Student: Which residue stands out at this site on the ANTAR domain-containing protein from Hyphomicrobiales?

Tutor: A phenylalanine in a loop, set between a cysteine and an aspartate beside a helical surface. All structures and binding effects here are computed, not measured.

Student: The target reads: MDYAHTDDGCFDDSALLVMGVAFDDACRSLRHLSRNYQTRELLALRIVGAAIRGERDPIRLCSQATSGLHVANGAELMSA

The starting minibinder, 91 residues long, reads: NNIIEELVKESKSFKELAEKLMKLKKKLLKKAKSKKVKKKIKKFIDLYFKFYLLYFNKYYPEGMPEELDEEDEELMEEMEELMEEIEEELN

The two are predicted to dock like this:
């Protein structure tokens, strides 16, 4: 099991970039839901957490961040 | 620092902010004369990005975020202290 973290607890350049890309993409993917502060905070926490665990693929970061949220109001309401 | 505030003001996305922070990091590391200052620069960039990503209000145009809790205020103070230390050591 590889715990891919920066060597001194700081994000390297690739992590900073992919987190920025992932957050932008997640907000775009969620459209109007991304206007909600609580939604954006959740996205940020998920992205930072995944990056700490070593995720460096912006597509995977975005997917993990938006998991269950894409049409969260609609999809969760429909599935409930 | 005006340079850091200018970077935030000019960014239109988190990707753009990340790119500008990477450029600032490289610039500051070139000016750094010690391993200790280099570590402070890396920590500052990391903290600033995390703070900006998590808590900065301009990413929430429809509503204000809740007030920062004590832990987040401490993070902001740590970033400000690091910025001051870096500026002193590079000047």
């Amino acid at each position: 099991m590889d715990y891919a973290h920066t060597d001194d607890g700081c994000f390297d350049d690739s992590a900073l970039l992919v987190m920025g890309v992932a957050f932008d993409d997640a907000c775009r993917s969620l459209r109007h839901l991304s206007r909600n502060y609580q939604t954006r905070e959740l996205l940020a926490l998920r992205i930072v957490g995944a990056a700490i665990r070593g995720e460096r693929d912006p597509i995977r970061l975005c997917s993990q961040a938006t998991s269950g949220l894409h049409v969260a109001n609609g999809a969760e309401l429909m599935s409930a | 620092n005006n340079i850091i505030e200018e970077l935030v003001k000019e960014s239109k996305s988190f990707k753009e902010l990340a790119e500008k922070l990477m450029k600032l990091k490289k610039k500051l590391l070139k000016k750094a004369k010690s391993k200790k200052v280099k570590k402070k620069i890396k920590k500052f960039i990391d903290l600033y990005f995390k703070f900006y990503l998590l808590y900065f209000n301009k990413y929430y145009p429809e509503g204000m975020p809740e007030e920062l809790d004590e832990e987040d205020e401490e993070l902001m103070e740590e970033m400000e202290e690091l910025m001051e230390e870096i500026e002193e050591e590079l000047n």

The first trial puts isoleucine in place of binder Met22, which rests against target Asp13 and Leu17. Is tighter binding predicted?

Tutor: Yes. Ile22 keeps Asp13 and trades Leu17 for Leu16, where a stiffer, branched side chain may fit better. This becomes the parent sequence, the best so far, on which further swaps are made.

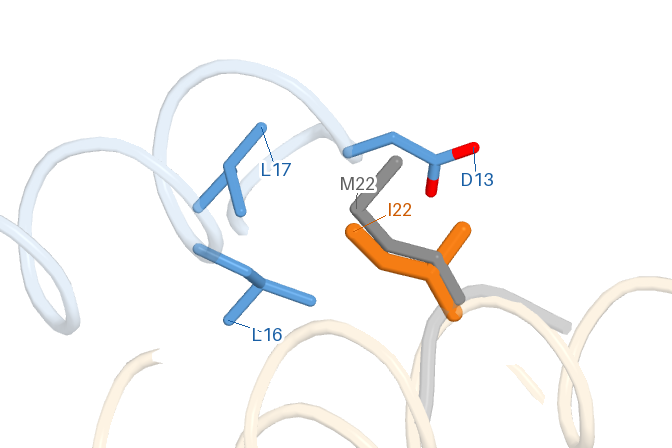
Isoleucine in place of Met22 near Asp13, Leu16 and Leu17, with the old side chain gray, the new orange and target residues blue. These views use one predicted model apiece and draw its polar contacts as dashes; the description keeps to bonds found in a majority of the models.

Student: Binder Phe14 lies against target Gly20 and Phe23, its backbone hydrogen-bonded to Asp24. What is expected of methionine in its place?

Tutor: Probably improved binding, and the swap stays. Met14 keeps those contacts, and binder Ser13 gains a hydrogen bond to Asp24. Perhaps a flexible chain settles more easily than a ring.

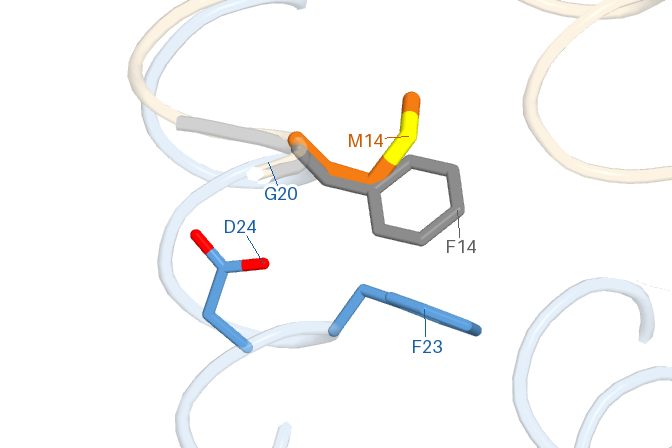
Methionine in place of Phe14, with target Gly20, Phe23 and Asp24.

Student: What happens with serine in place of Ala18, lysine in place of Leu54 and glutamate in place of Asn57? The originals touch target Leu16, Ala44 and Leu45, and Phe23 and Arg40, respectively.

Tutor: Predicted binding goes up, and all three join the parent sequence. Ser18 hydrogen-bonds to the target's Leu16 backbone and touches Leu17, Lys54 forms a salt bridge with Glu41, and Glu57 makes no lasting contact. Binder Lys42 also pairs with target Asp7. The polar pairings may help, but no swap is isolated.

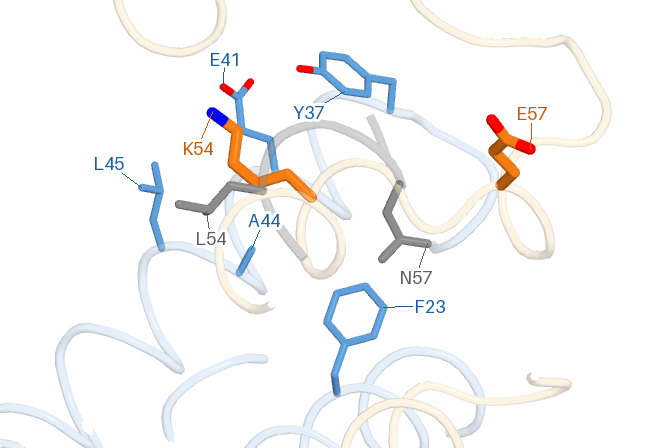
Lysine in place of Leu54 and glutamate in place of Asn57, with target Phe23, Glu41, Ala44 and Leu45.

Student: Binder Ser13 now only grazes target Asp24. Does lysine in its place leave affinity intact?

Tutor: No, predicted affinity drops sharply. Despite its opposite charge, Lys13 never settles against Asp24. Contacts shift elsewhere, without clearly explaining so large a loss.

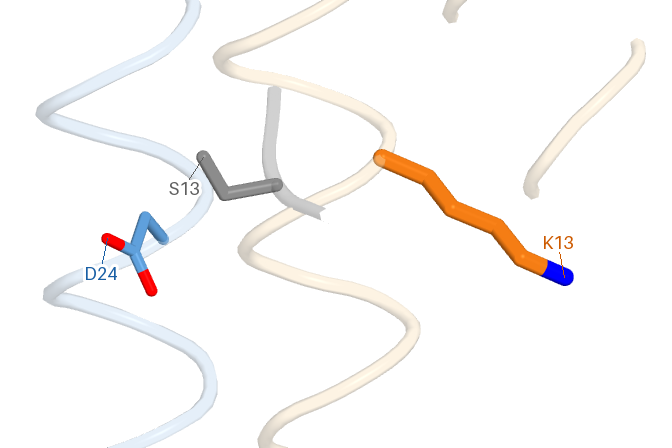
Lysine in place of Ser13, with target Asp24.

Student: Does binding survive asparagine in place of Lys26, which brushes target Asp13?

Tutor: Yes, it is predicted to be about the same, so the parent sequence stands. Asn26 hydrogen-bonds to Asp13, perhaps merely replacing a bond to water.

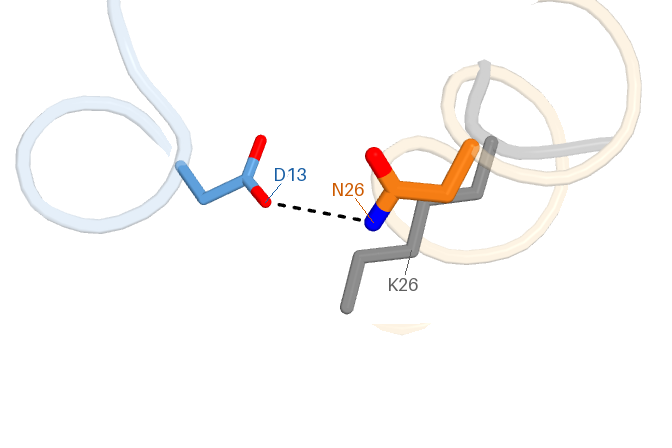
Asparagine in place of Lys26, with target Asp13.

Student: Would leucine in place of Val37, threonine in place of Asp46 and glutamate in place of Pro61 be a step backward? Only Asp46 holds the target, touching Cys10 and Phe11 and hydrogen-bonding to the latter's backbone.

Tutor: The prediction is more like standing still, and none is kept. Thr46 preserves those contacts, suggesting that no charge is needed there. Binder Phe49 gains target Phe11, while Lys42 loses its salt bridges.

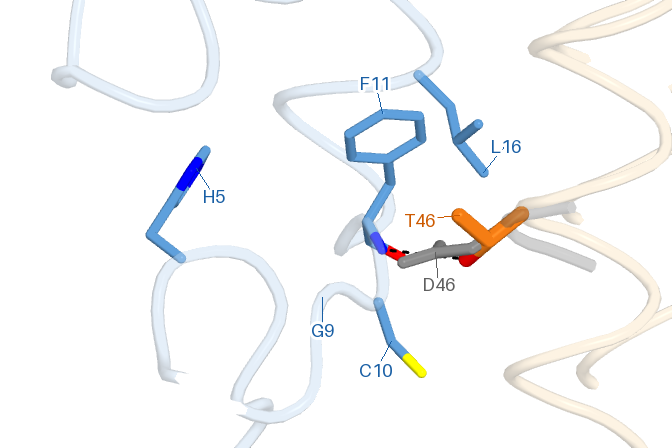
Threonine in place of Asp46, with target Cys10, Phe11 and Leu16.

Student: Next come asparagine in place of Lys39, phenylalanine in place of Ile45 and methionine in place of Leu53. Lys39 grazes target Asp8, Ile45 grazes Leu16, and Leu53 sits against Phe23 and Ala44. Is binding tighter?

Tutor: No, it is predicted to be far weaker. Met53 additionally reaches target Met19 and Ile47, Phe45 has no steady partner, and Asn39 still skims Asp8. More contact need not mean a better fit, though the culprit is unclear.

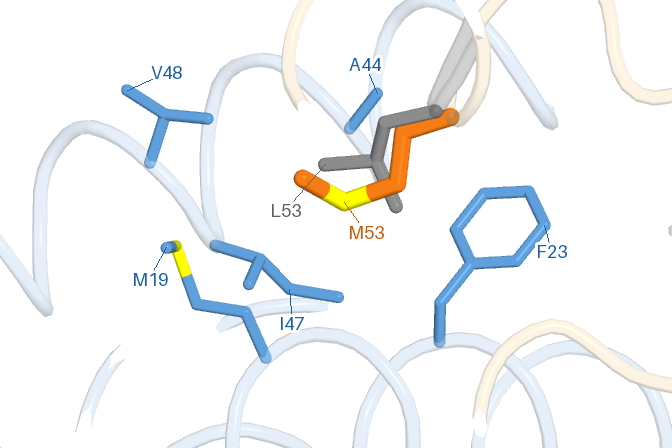
Methionine in place of Leu53, with target Met19, Phe23, Ala44 and Ile47.

Student: What is expected of phenylalanine in place of Ser18, which bonds to the target's Leu16 backbone and touches Leu17?

Tutor: Probably much diminished binding, with no reliable bound arrangement emerging. The ring lacks a hydroxyl and presumably cannot fit so close to the target helix.

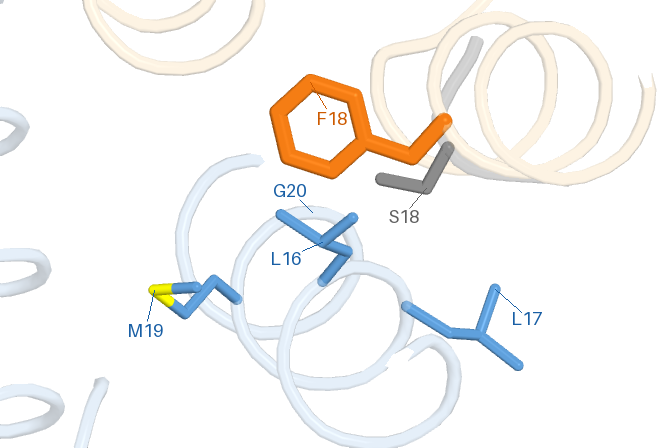
Phenylalanine in place of Ser18, with target Leu16, Leu17 and Gly20.

Student: What happens with arginine in place of Lys54, the partner of target Glu41?

Tutor: Predicted binding goes down. Arg54 keeps the salt bridge, so charge alone seems insufficient. Binder Lys42 loses target Asp7, but that also happens in a neutral trial and explains little.

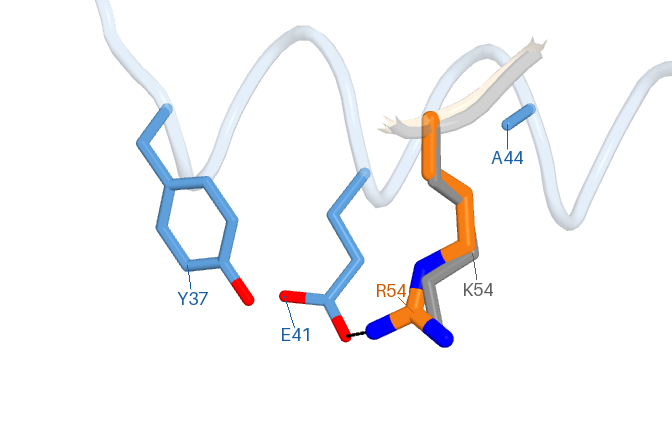
Arginine in place of Lys54, with target Tyr37, Glu41 and Ala44.

Student: Does lysine in place of Ile45, which just reaches target Leu16, leave affinity intact?

Tutor: No, computed affinity falls steeply. Lys45 meets target Cys10 and Phe11, the binder shifts, and its Ser18 loses Leu17. A charge may sit poorly in these oily surroundings.

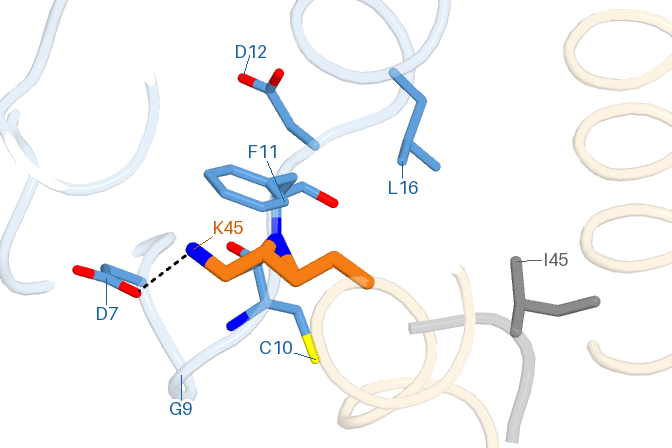
Lysine in place of Ile45, the old binder overlaid on the new pose, with target Cys10, Phe11 and Leu16.

Student: Does binding survive phenylalanine in place of Leu53, which lies against target Phe23 and Ala44?

Tutor: No, it is predicted to weaken greatly, and no dependable pose appears. The rigid ring may be too bulky for a spot that suits leucine.

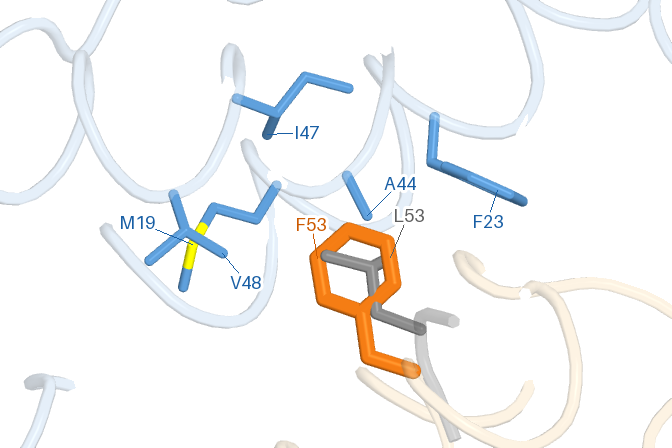
Phenylalanine in place of Leu53, with target Met19, Phe23 and Ala44.

Student: Would valine in place of Lys15, arginine in place of Lys42 and tyrosine in place of Phe49 be a step backward? On the target, Lys15 contacts Val21 and Asp24; Lys42, Asp7, Asp8 and Cys10; and Phe49, Leu16, Met19 and Gly20.

Tutor: Yes, predicted binding worsens greatly. Val15 keeps its contacts and adds Gly20, Arg42 loses the salt bridges, and Tyr49 hydrogen-bonds to the backbone of Leu16 and Gly20. Burying that hydroxyl could be costly, but any of the swaps may be responsible.

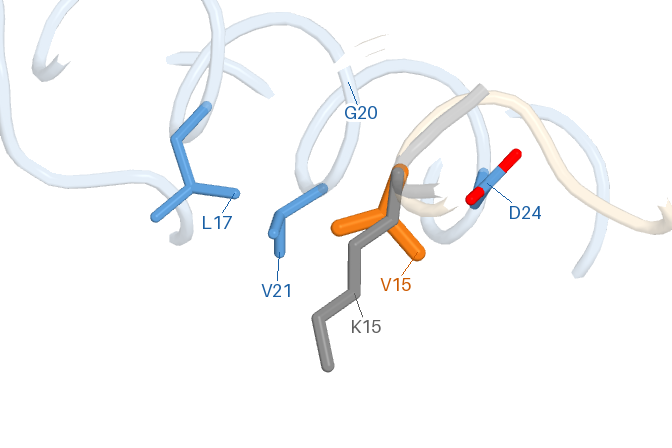
Valine in place of Lys15, with target Gly20, Val21 and Asp24.

Student: Is binding tighter with glycine in place of Ser13, histidine in place of Lys43 and methionine in place of Asp46? The first two graze target Asp24 and Cys10, while Asp46 bonds to the Phe11 backbone.

Tutor: No, it is predicted to be weaker. Gly13 and His43 remain marginal, and Met46 touches Cys10 and Phe11 without the hydrogen bond. Binder Lys25 also loses a bond to that backbone, so a looser grip on the loop is plausible.

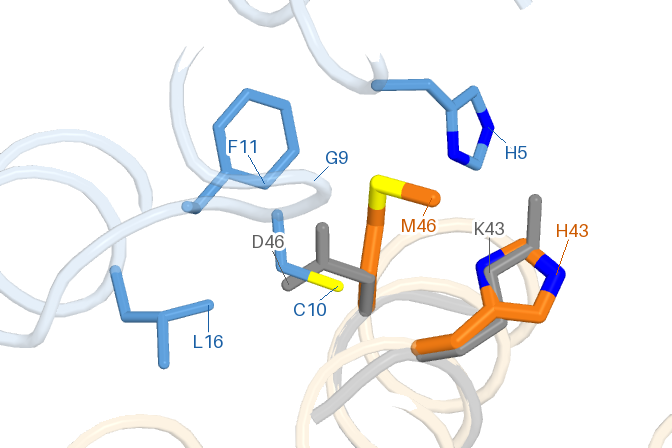
Methionine in place of Asp46 and histidine in place of Lys43, with target Cys10 and Phe11.

Student: What is expected of glutamate in place of Lys42, threonine in place of Leu53 and glutamate in place of Tyr60? Lys42 pairs with target Asp7 and Asp8, Leu53 touches Phe23 and Ala44, and Tyr60 leans on Tyr37 and Arg40.

Tutor: Probably greatly diminished binding. Glu42 loses the salt bridges and may repel the aspartates, Thr53 keeps only Phe23, and Glu60 merely skims target Arg35 and Arg40. Each loss could contribute.

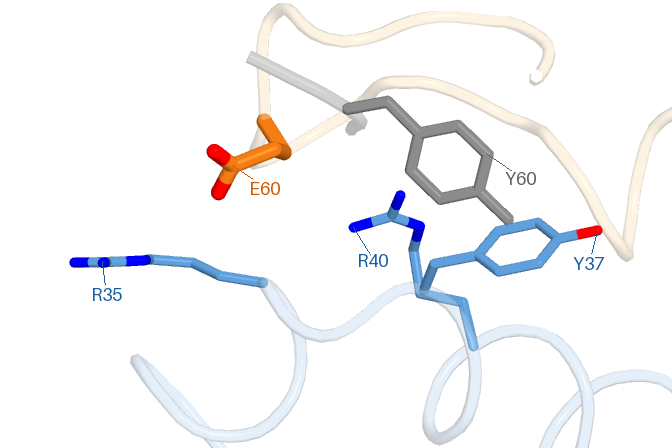
Glutamate in place of Tyr60, with target Arg35, Tyr37 and Arg40.

Student: What happens with threonine in place of Asp46, glutamate in place of Pro61 and alanine in place of Met79? Again, only Asp46 holds the target, at Cys10 and Phe11.

Tutor: Predicted binding goes up, and all three enter the parent sequence. Thr46 keeps the backbone bond, while binder Ser13, Lys43 and Phe49 engage target Asp24, Cys10 and Phe11, respectively. The earlier neutral trial shares two swaps, so gaining Ala79 or retaining Val37 may matter. Neither steadily touches the target, leaving the reason unclear.

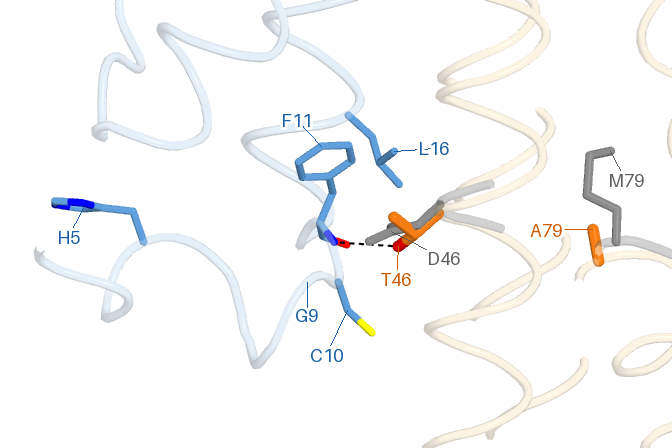
Threonine in place of Asp46 and alanine in place of Met79, with target Cys10 and Phe11.

Student: Do histidine in place of Ser13, methionine in place of Ser18 and histidine in place of Lys26 leave affinity intact? The serines bond to target Asp24 and the Leu16 backbone, and Lys26 grazes Asp13.

Tutor: No, predicted affinity drops sharply. His26 bonds to Asp13, but both serine bonds vanish, although Met18 touches Leu16 and Leu17. This fits the earlier losses from enlarging either serine, without singling one out.

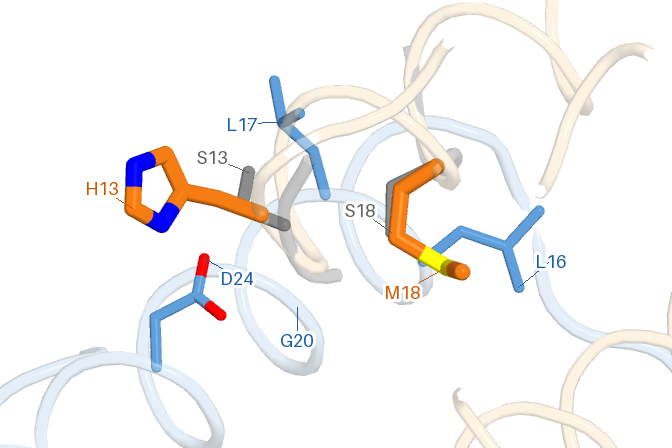
Methionine in place of Ser18 and histidine in place of Ser13, with target Leu16, Leu17 and Asp24.

Student: Which design is best overall?

Tutor: The one that adds Thr46, Glu61 and Ala79, predicted to bind far better than the start: NNIIEELVKESKSMKELSEKLIKLKKKLLKKAKSKKVKKKIKKFITLYFKFYLKYFEKYYEEGMPEELDEEDEELMEEAEELMEEIEEELN

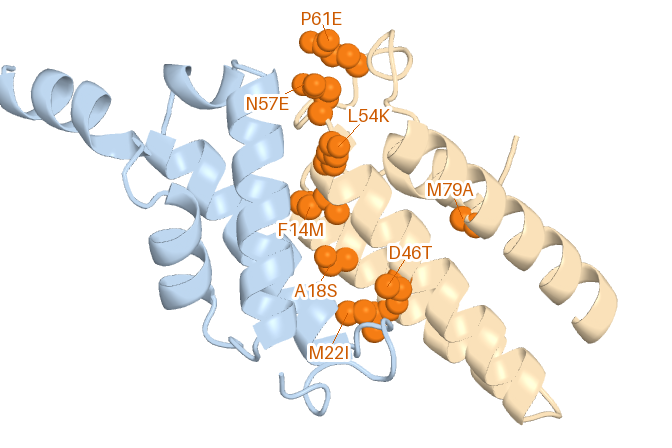
The final complex, with the target pale blue, the binder pale orange and changed side chains as orange spheres.

Student: What does this target want from a binder?

Tutor: The predictions favor well-fitted hydrophobic side chains: binder Met14, Ile22, Phe49 and Leu53 cover target Phe11, Leu16, Met19, Phe23 and Ala44. They favor small hydrogen-bonding residues at binder positions 13, 18 and 46, facing target Asp24 and the backbones of Leu16 and Phe11. Binder Lys25 and Lys54 complement target Asp13 and Glu41. They disfavor bulk at binder position 18, lysine at 13 or 45, phenylalanine at 53 and arginine at 54.